The target is holo-[acyl-carrier-protein] synthase from Planctomycetota: MFFLQSFRGVKVYIGIDLVEVGRIRDLFTRHESFLGRIYTPKEVEYSLSKRNKFEHLAARFAIKEAVVKALGTGMKWTDIELLNDPSGRPYLKLHGRAKELANEKGIHTWDVSITHTKEHAVGQVLLMPGISSR

The starting binder is a nanobody, numbered sequentially along its chain: QVQLVETGGGLVQAGGSLRLSCAASGNISSVQMYGWYRQAPGKQRELVAAIFKGGRIFYADSVQGRFTISRDNAKNAVYLQMNSLTPEDTAVYFCNALAVSPRGGGPSYDYWGQGTQVTVSS

Structure prediction before any mutation:
Amino acid sequence: MFFLQSFRGVKVYIGIDLVEVGRIRDLFTRHESFLGRIYTPKEVEYSLSKRNKFEHLAARFAIKEAVVKALGTGMKWTDIELLNDPSGRPYLKLHGRAKELANEKGIHTWDVSITHTKEHAVGQVLLMPGISSR
Amino acid sequence: QVQLVETGGGLVQAGGSLRLSCAASGNISSVQMYGWYRQAPGKQRELVAAIFKGGRIFYADSVQGRFTISRDNAKNAVYLQMNSLTPEDTAVYFCNALAVSPRGGGPSYDYWGQGTQVTVSS
């Protein structure tokens, strides 16, 4: 019953964050370096190509905060990257210290969900050990 | 309001270079970012390069190392130097200015030029 024990013993790490889109616009205006400190080049390229640029930036920020809530601190913001597949579906990549922290906690599988309006973005992340037999 | 006027487009052979210019006028004090975007036939408009008020620069992966964005604050002009051009760079290039309200929750405004055609022949 190894499968049942793995399922019943799975430690799940959960993070969620709500971000005001107006706060992201404000950071953009007041702190000229914030984009490079927070977002990867691909995240900037994607978000700035959209009509609702700040909603997309806010959603990415919310996911980064959600990962920090789930994994703890010590990561660079750019270690947490939210990308989109060709269908437009978001997916999470972890780099550097974030990836190391996930490995230390036995985390090999994760998923994300995002939603946003003109005023707010919400990001949720679920991180768990993979159910892998090989 | 911000007005943007692009110049410098044209026809060039593959491997060649062009320099695009964008003159900005009007109420430009609220502009936080200038950008160059391009749109090829049948494709969505995409970011090529951006330069921020504080000097930070971003490039799309497809142009990194070949294109250089710069600005002249005295002339309120933004430039795109395009080197090692390929037919895949053929597009209408648009200058963009992103004005952002300093108050949180306020609107942001994109201003666009009329575009300049760049055609790269093989």

Every structure and every effect on binding described here comes from a computer prediction, and none has been measured.

What does Ser108→Leu do in the binder's CDR3 loop? The serine rests against the target's Phe54. This mutant is a poorer predicted binder than the starting design, which stays in place. No reliable binding pose emerges, so there are no new contacts to inspect. Leucine is usually a reasonable partner for an aromatic ring, but it may need more room than this spot offers.

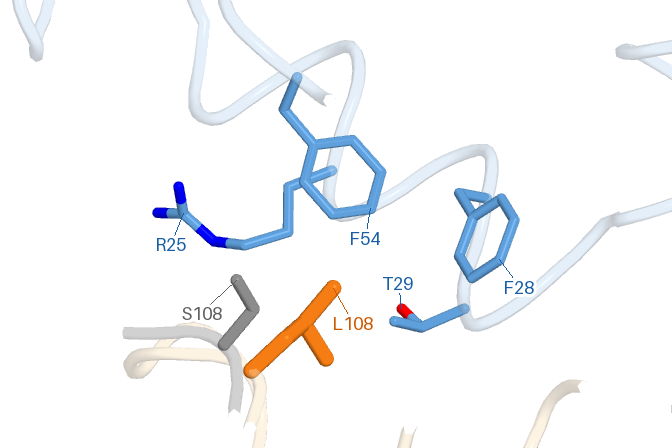
Close-up of Ser108→Leu, with the old side chain in gray, the new one in orange, and the target's Arg25, Phe28, Thr29 and Phe54 in blue. Throughout, dashed lines are the polar contacts of just the one model drawn; the text follows the consensus of the predictions, so the two can differ.

How about Gly104→Pro, in the same loop? The glycine only grazes Gly22 and Asp26 on a target helix. The mutant comes out ahead in the prediction and becomes the best design so far. Proline itself just brushes Asp26, but over in CDR2, Phe52 and Arg56 now pack against the target's Glu32, and Arg56 adds a backbone hydrogen bond to it. Proline restricts the backbone, so it may steady CDR3 and let the whole binder settle better.

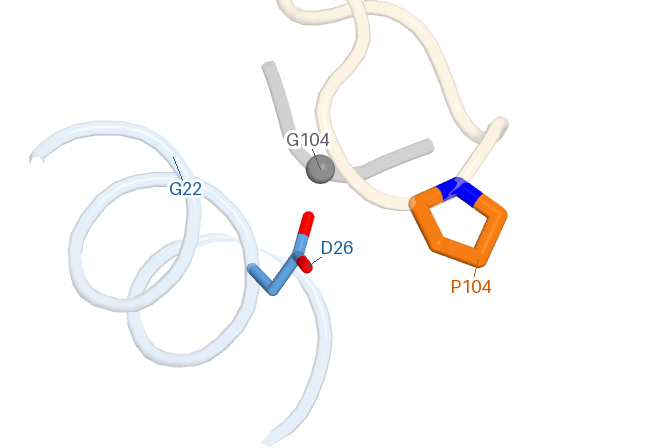
Close-up of Gly104→Pro with the target's Gly22 and Asp26.

With Pro104 carried forward, what happens with Gly106→Asp? This CDR3 glycine uses its backbone to hydrogen-bond with the target's Arg25. The predicted effect is strongly negative, and the mutant has no dependable pose. An acid near an arginine looks attractive on paper, but glycine can adopt backbone angles that other residues find costly, and the loop may rely on that here.

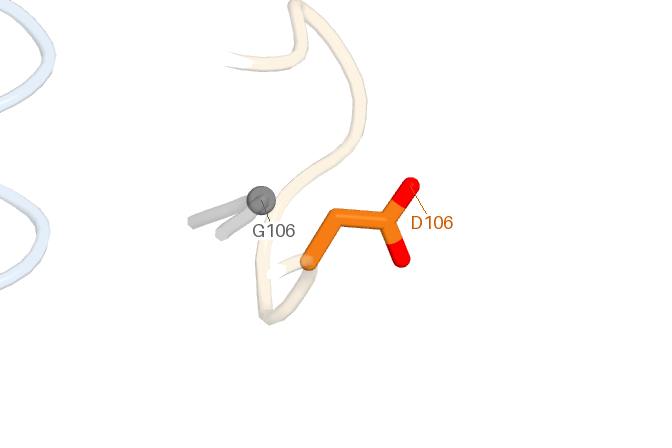
Close-up of Gly106→Asp, with no target residue near enough to be drawn.

Does Ser108→Leu behave differently now that Pro104 is present? The serine still lies against the target's Phe54. The mutant falls far behind the best design so far in the prediction, again without a trustworthy pose. Whatever the proline does for the loop, it does not appear to make space for leucine.

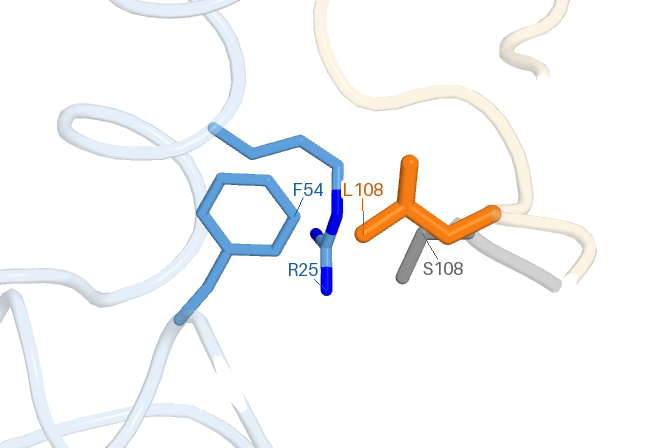
Close-up of Ser108→Leu with the target's Arg25 and Phe54.

What comes of exchanging one positive residue for another with Arg56→Lys in CDR2? The arginine packs on the target's Glu32, makes a backbone hydrogen bond with it, and also bonds to the backbone of the target's Ser33. The edit is expected to hurt. Lysine retains only the backbone bond to Glu32, and the binder's Val100 loses touch with the target's Thr29. Charge alone seems insufficient: arginine's longer reach and broad, flat tip probably supply the other contacts.

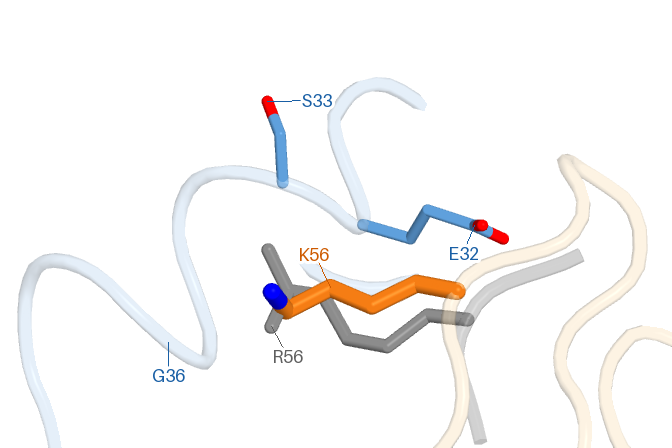
Close-up of Arg56→Lys with the target's Glu32, Ser33 and Gly36.

How does the smaller side chain of Val100→Ala fare? This CDR3 valine sits against the target's Arg25, Thr29 and Phe54. The result is a poorer predicted binder that docks in a different pose, with alanine making only glancing contact with the target's Pro41. Valine's two methyl groups may help seat the loop on its original patch.

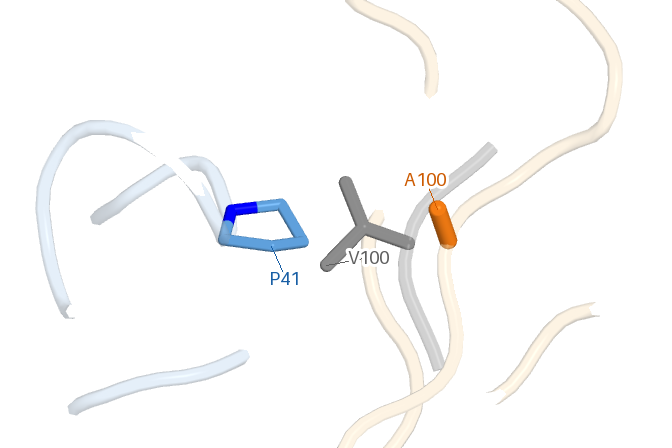
Close-up of Val100→Ala with the target's Pro41, the old binder laid onto the new pose.

What about lengthening an acid with Asp110→Glu in CDR3? The aspartate forms a salt bridge with the target's Lys53. The prediction is essentially unchanged, so the best design so far keeps its aspartate. Glutamate preserves the bridge and also packs against the lysine, while the binder's Val100 slips off the target's Thr29. Lysine is long and flexible, which may let it meet either acid.

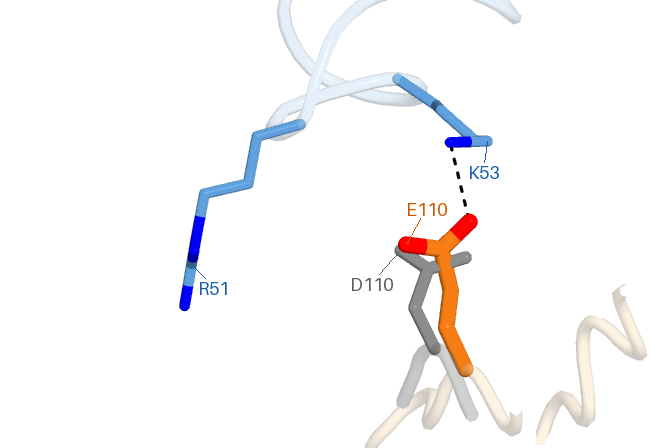
Close-up of Asp110→Glu with the target's Arg51 and Lys53.

Back at the glycine whose backbone bonds to the target's Arg25, what does Gly106→His do? The mutant comes out behind in the prediction. Histidine only skims Arg25, and the binder's neighboring Gly105 loses its backbone hydrogen bond to the target's Asp26. Two quite different side chains have now been unfavorable here, which suggests that the loop's shape depends on having none.

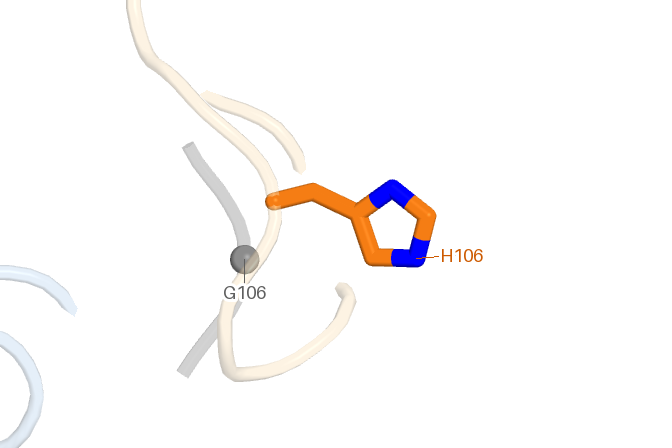
Close-up of Gly106→His, with no target residue near enough to be drawn.

And one position earlier, with Gly105→Ile? This glycine makes backbone hydrogen bonds to both Arg25 and Asp26 of the target. The predicted effect is negative. Isoleucine finds no lasting contact, and the binder's framework Glu46 ends up near the target's Glu45, pairing like charges. A bulky, branched residue probably stops the backbone from lying close to this polar stretch of helix.

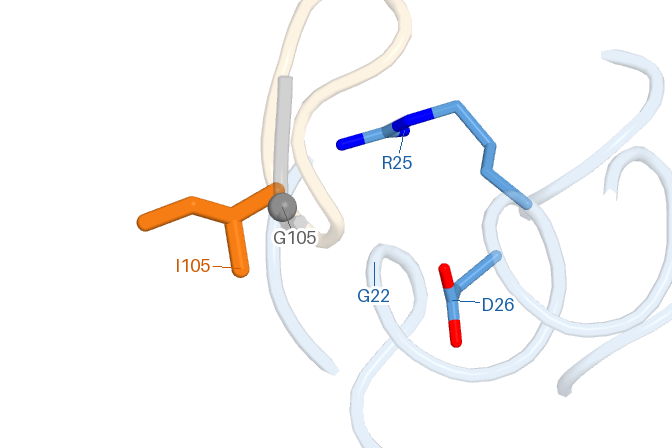
Close-up of Gly105→Ile with the target's Gly22, Arg25 and Asp26.

What follows from Lys53→His in the binder's CDR2? This lysine has only a fleeting contact with the target's Glu32. The mutant is a much poorer predicted binder, with no convincing pose. So light a contact does not explain so large a change. Histidine is mostly uncharged at neutral pH, so one possibility is the loss of a longer-range attraction to the glutamate.

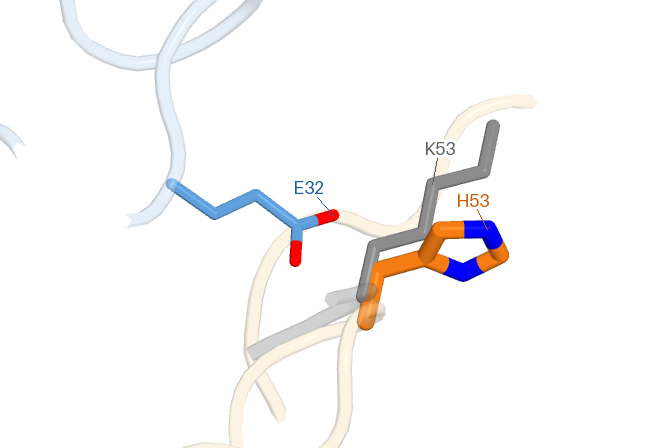
Close-up of the binder's Lys53→His with the target's Glu32.

How does the design respond to Leu98→Ile, a swap between isomers? This CDR3 leucine packs against two target rings, Phe28 and Phe54. The edit is expected to hurt badly, and the prediction cannot place the binder with any confidence. Isoleucine is similarly hydrophobic but branches right next to the backbone, so shape is the likely issue.

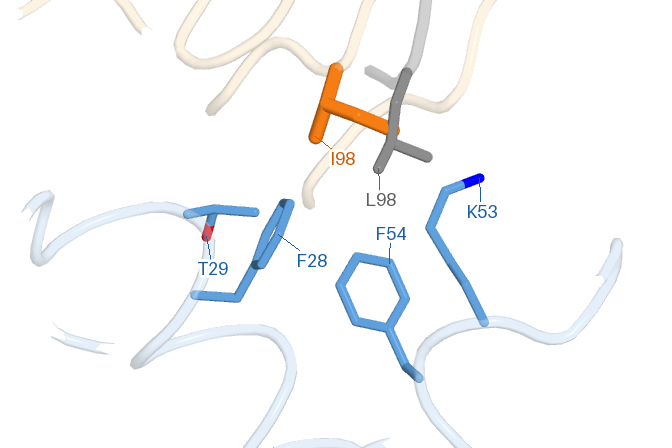
Close-up of Leu98→Ile with the target's Phe28, Thr29, Lys53 and Phe54.

What does a positive charge in CDR1, from Gln32→Lys, do? The glutamine lies against the target's Phe28 and Thr29. This mutant is a better predicted binder and takes over as the best design so far. Lysine packs only on Thr29, and the binder's Val100 stops packing on the target's Arg25, so the contacts do not account for the gain. Attraction to the target's acidic Asp26 or Glu32 is conceivable, though no salt bridge appears.

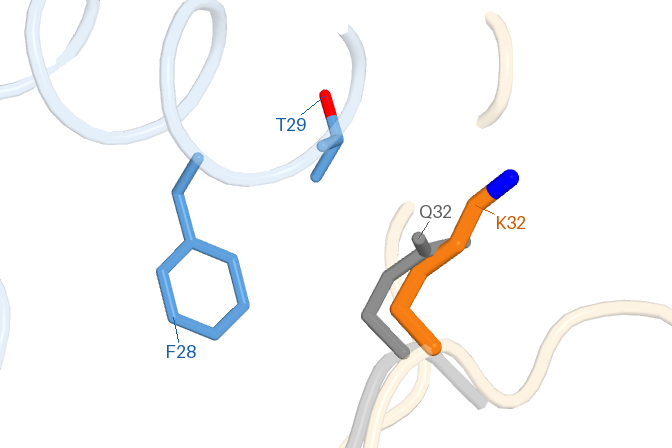
Close-up of Gln32→Lys with the target's Phe28 and Thr29.

With both Lys32 and Pro104 in the binder, how does Ser108→Leu turn out? Here the serine sits at the fringe of the target's Arg25 and Phe54. The mutant lands behind in the prediction. Leucine does pack on Phe54, but the binder's Gly105 and Gly106 both lose their backbone bonds to Arg25. In the framework, Asp61 meets the target's Lys42, and Glu46 approaches the like-charged target Glu45. The extra bulk may pry the loop off the helix, which would fit leucine's showing in all three backgrounds.

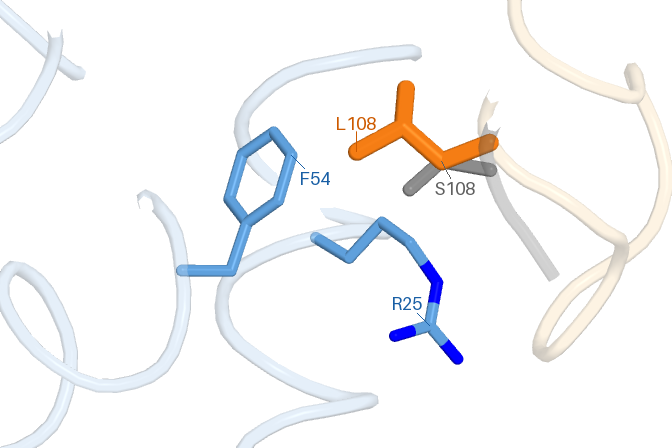
Close-up of Ser108→Leu with the target's Arg25 and Phe54.

What about shortening a side chain with Leu98→Val? In the best design so far, the leucine packs on the target's Phe54. The predicted effect is large and negative. Yet valine touches both Lys53 and Phe54 of the target, and the binder's Leu47 gains contact with the target's Glu45, so added contacts are no guarantee of improvement. Valine shares isoleucine's early branch point, hinting that this position favors leucine's particular shape.

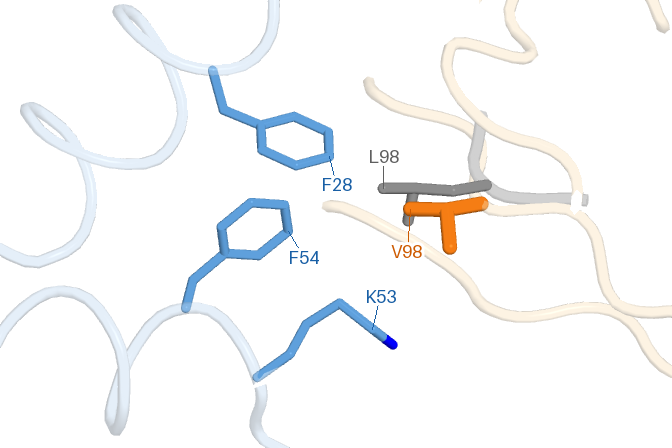
Close-up of Leu98→Val with the target's Phe28, Lys53 and Phe54.

What happens when CDR3 takes Pro102→Thr? The proline is only just within reach of the target's Arg30. The edit is expected to hurt, and threonine makes no consistent contact with the target. With so little direct contact at stake, the proline's value may lie in holding the loop's shape.

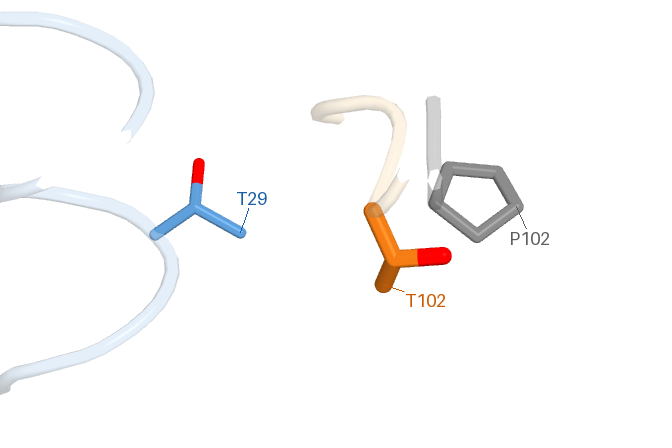
Close-up of Pro102→Thr with the target's Thr29.

How about making CDR1 more polar with Ile28→Thr? This binder isoleucine has no stable contact with the target. The prediction comes out about level, and the edit is not carried forward. Threonine also stays clear of the target, which probably explains the tolerance. Elsewhere, the binder's Lys32 leaves the target's Thr29 and Gly105 loses its bond to the target's Arg25, at no evident cost.

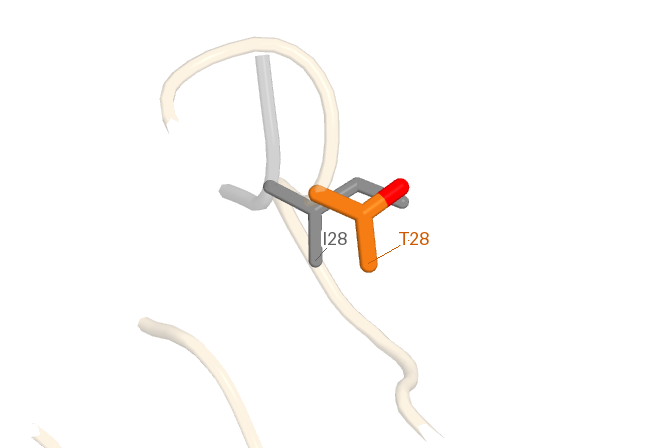
Close-up of Ile28→Thr, with no target residue near enough to be drawn.

What does trading a ring for a small polar group do in Phe52→Thr? This CDR2 phenylalanine packs against the target's Phe28, Glu32 and Leu35. The mutant comes out ahead in the prediction and is the new best design so far. Threonine hydrogen-bonds to Glu32. The binder's Lys32 and Val100 shift from the target's Thr29 onto Phe28, and its Leu47 gains contact with the target's Glu45. A hydroxyl probably suits the glutamate better than a ring does, and the smaller residue may let others close in on Phe28.

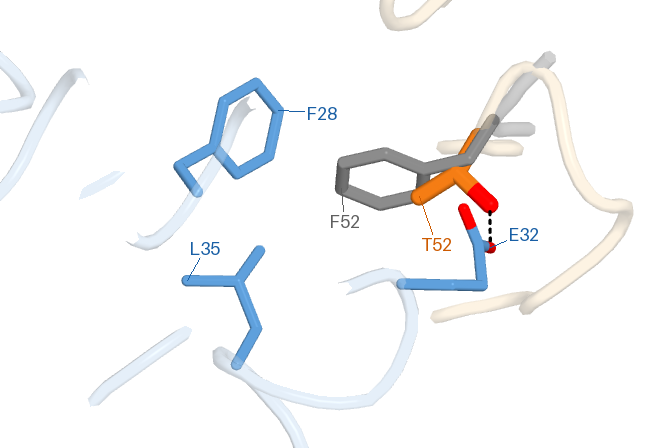
Close-up of Phe52→Thr with the target's Phe28, Glu32 and Leu35.

The best design overall combines Gln32→Lys, Phe52→Thr and Gly104→Pro. It is a far better predicted binder than the starting nanobody, and its interface is modelled with confidence.

Its sequence is: QVQLVETGGGLVQAGGSLRLSCAASGNISSVKMYGWYRQAPGKQRELVAAITKGGRIFYADSVQGRFTISRDNAKNAVYLQMNSLTPEDTAVYFCNALAVSPRPGGPSYDYWGQGTQVTVSS

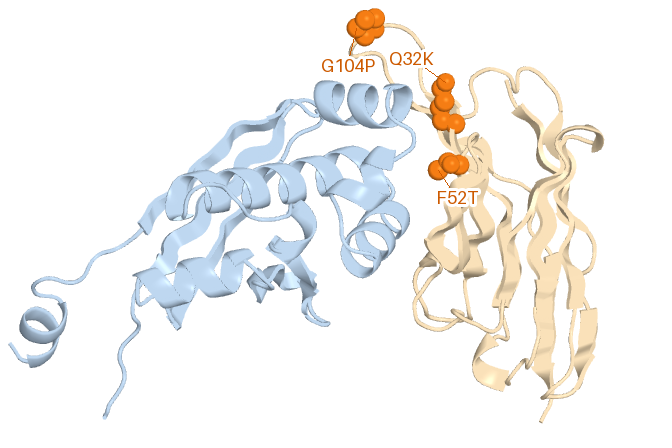
The whole final complex, with the target in pale blue, the binder in pale orange, and the side chains that differ from the start as orange spheres.

So what does this target want from a binder? The predictions favor well-fitted nonpolar contact with its Phe28 and Phe54. The binder's Leu98 touches both, while Val100, Met33 and Lys32 gather on Phe28 and the small Ser108 lies against Phe54. The binder's Met33, Tyr37 and Leu47 also meet the target's Leu48, and its Phe58 covers the target's Leu35 and Val44, although no edit tests these positions.

Around that core, the predictions favor polar partners. The target's Glu32 takes hydrogen bonds from the binder's Thr52, Gly54 and Arg56, with the binder's Lys53 worth keeping nearby. The target's Lys53 pairs with an acid at binder position 110, either aspartate or glutamate. Its Arg25 and Asp26 are best met by the bare backbone of Gly105 and Gly106, in a loop that carries prolines at 102 and 104.

The predictions argue against adding side chains at binder positions 105 and 106, placing leucine at 108, branching next to the backbone at 98, or shrinking Val100 to alanine. They also disfavor lysine at 56 and histidine at 53, a reminder that even a conservative-looking edit can disturb the modelled fit.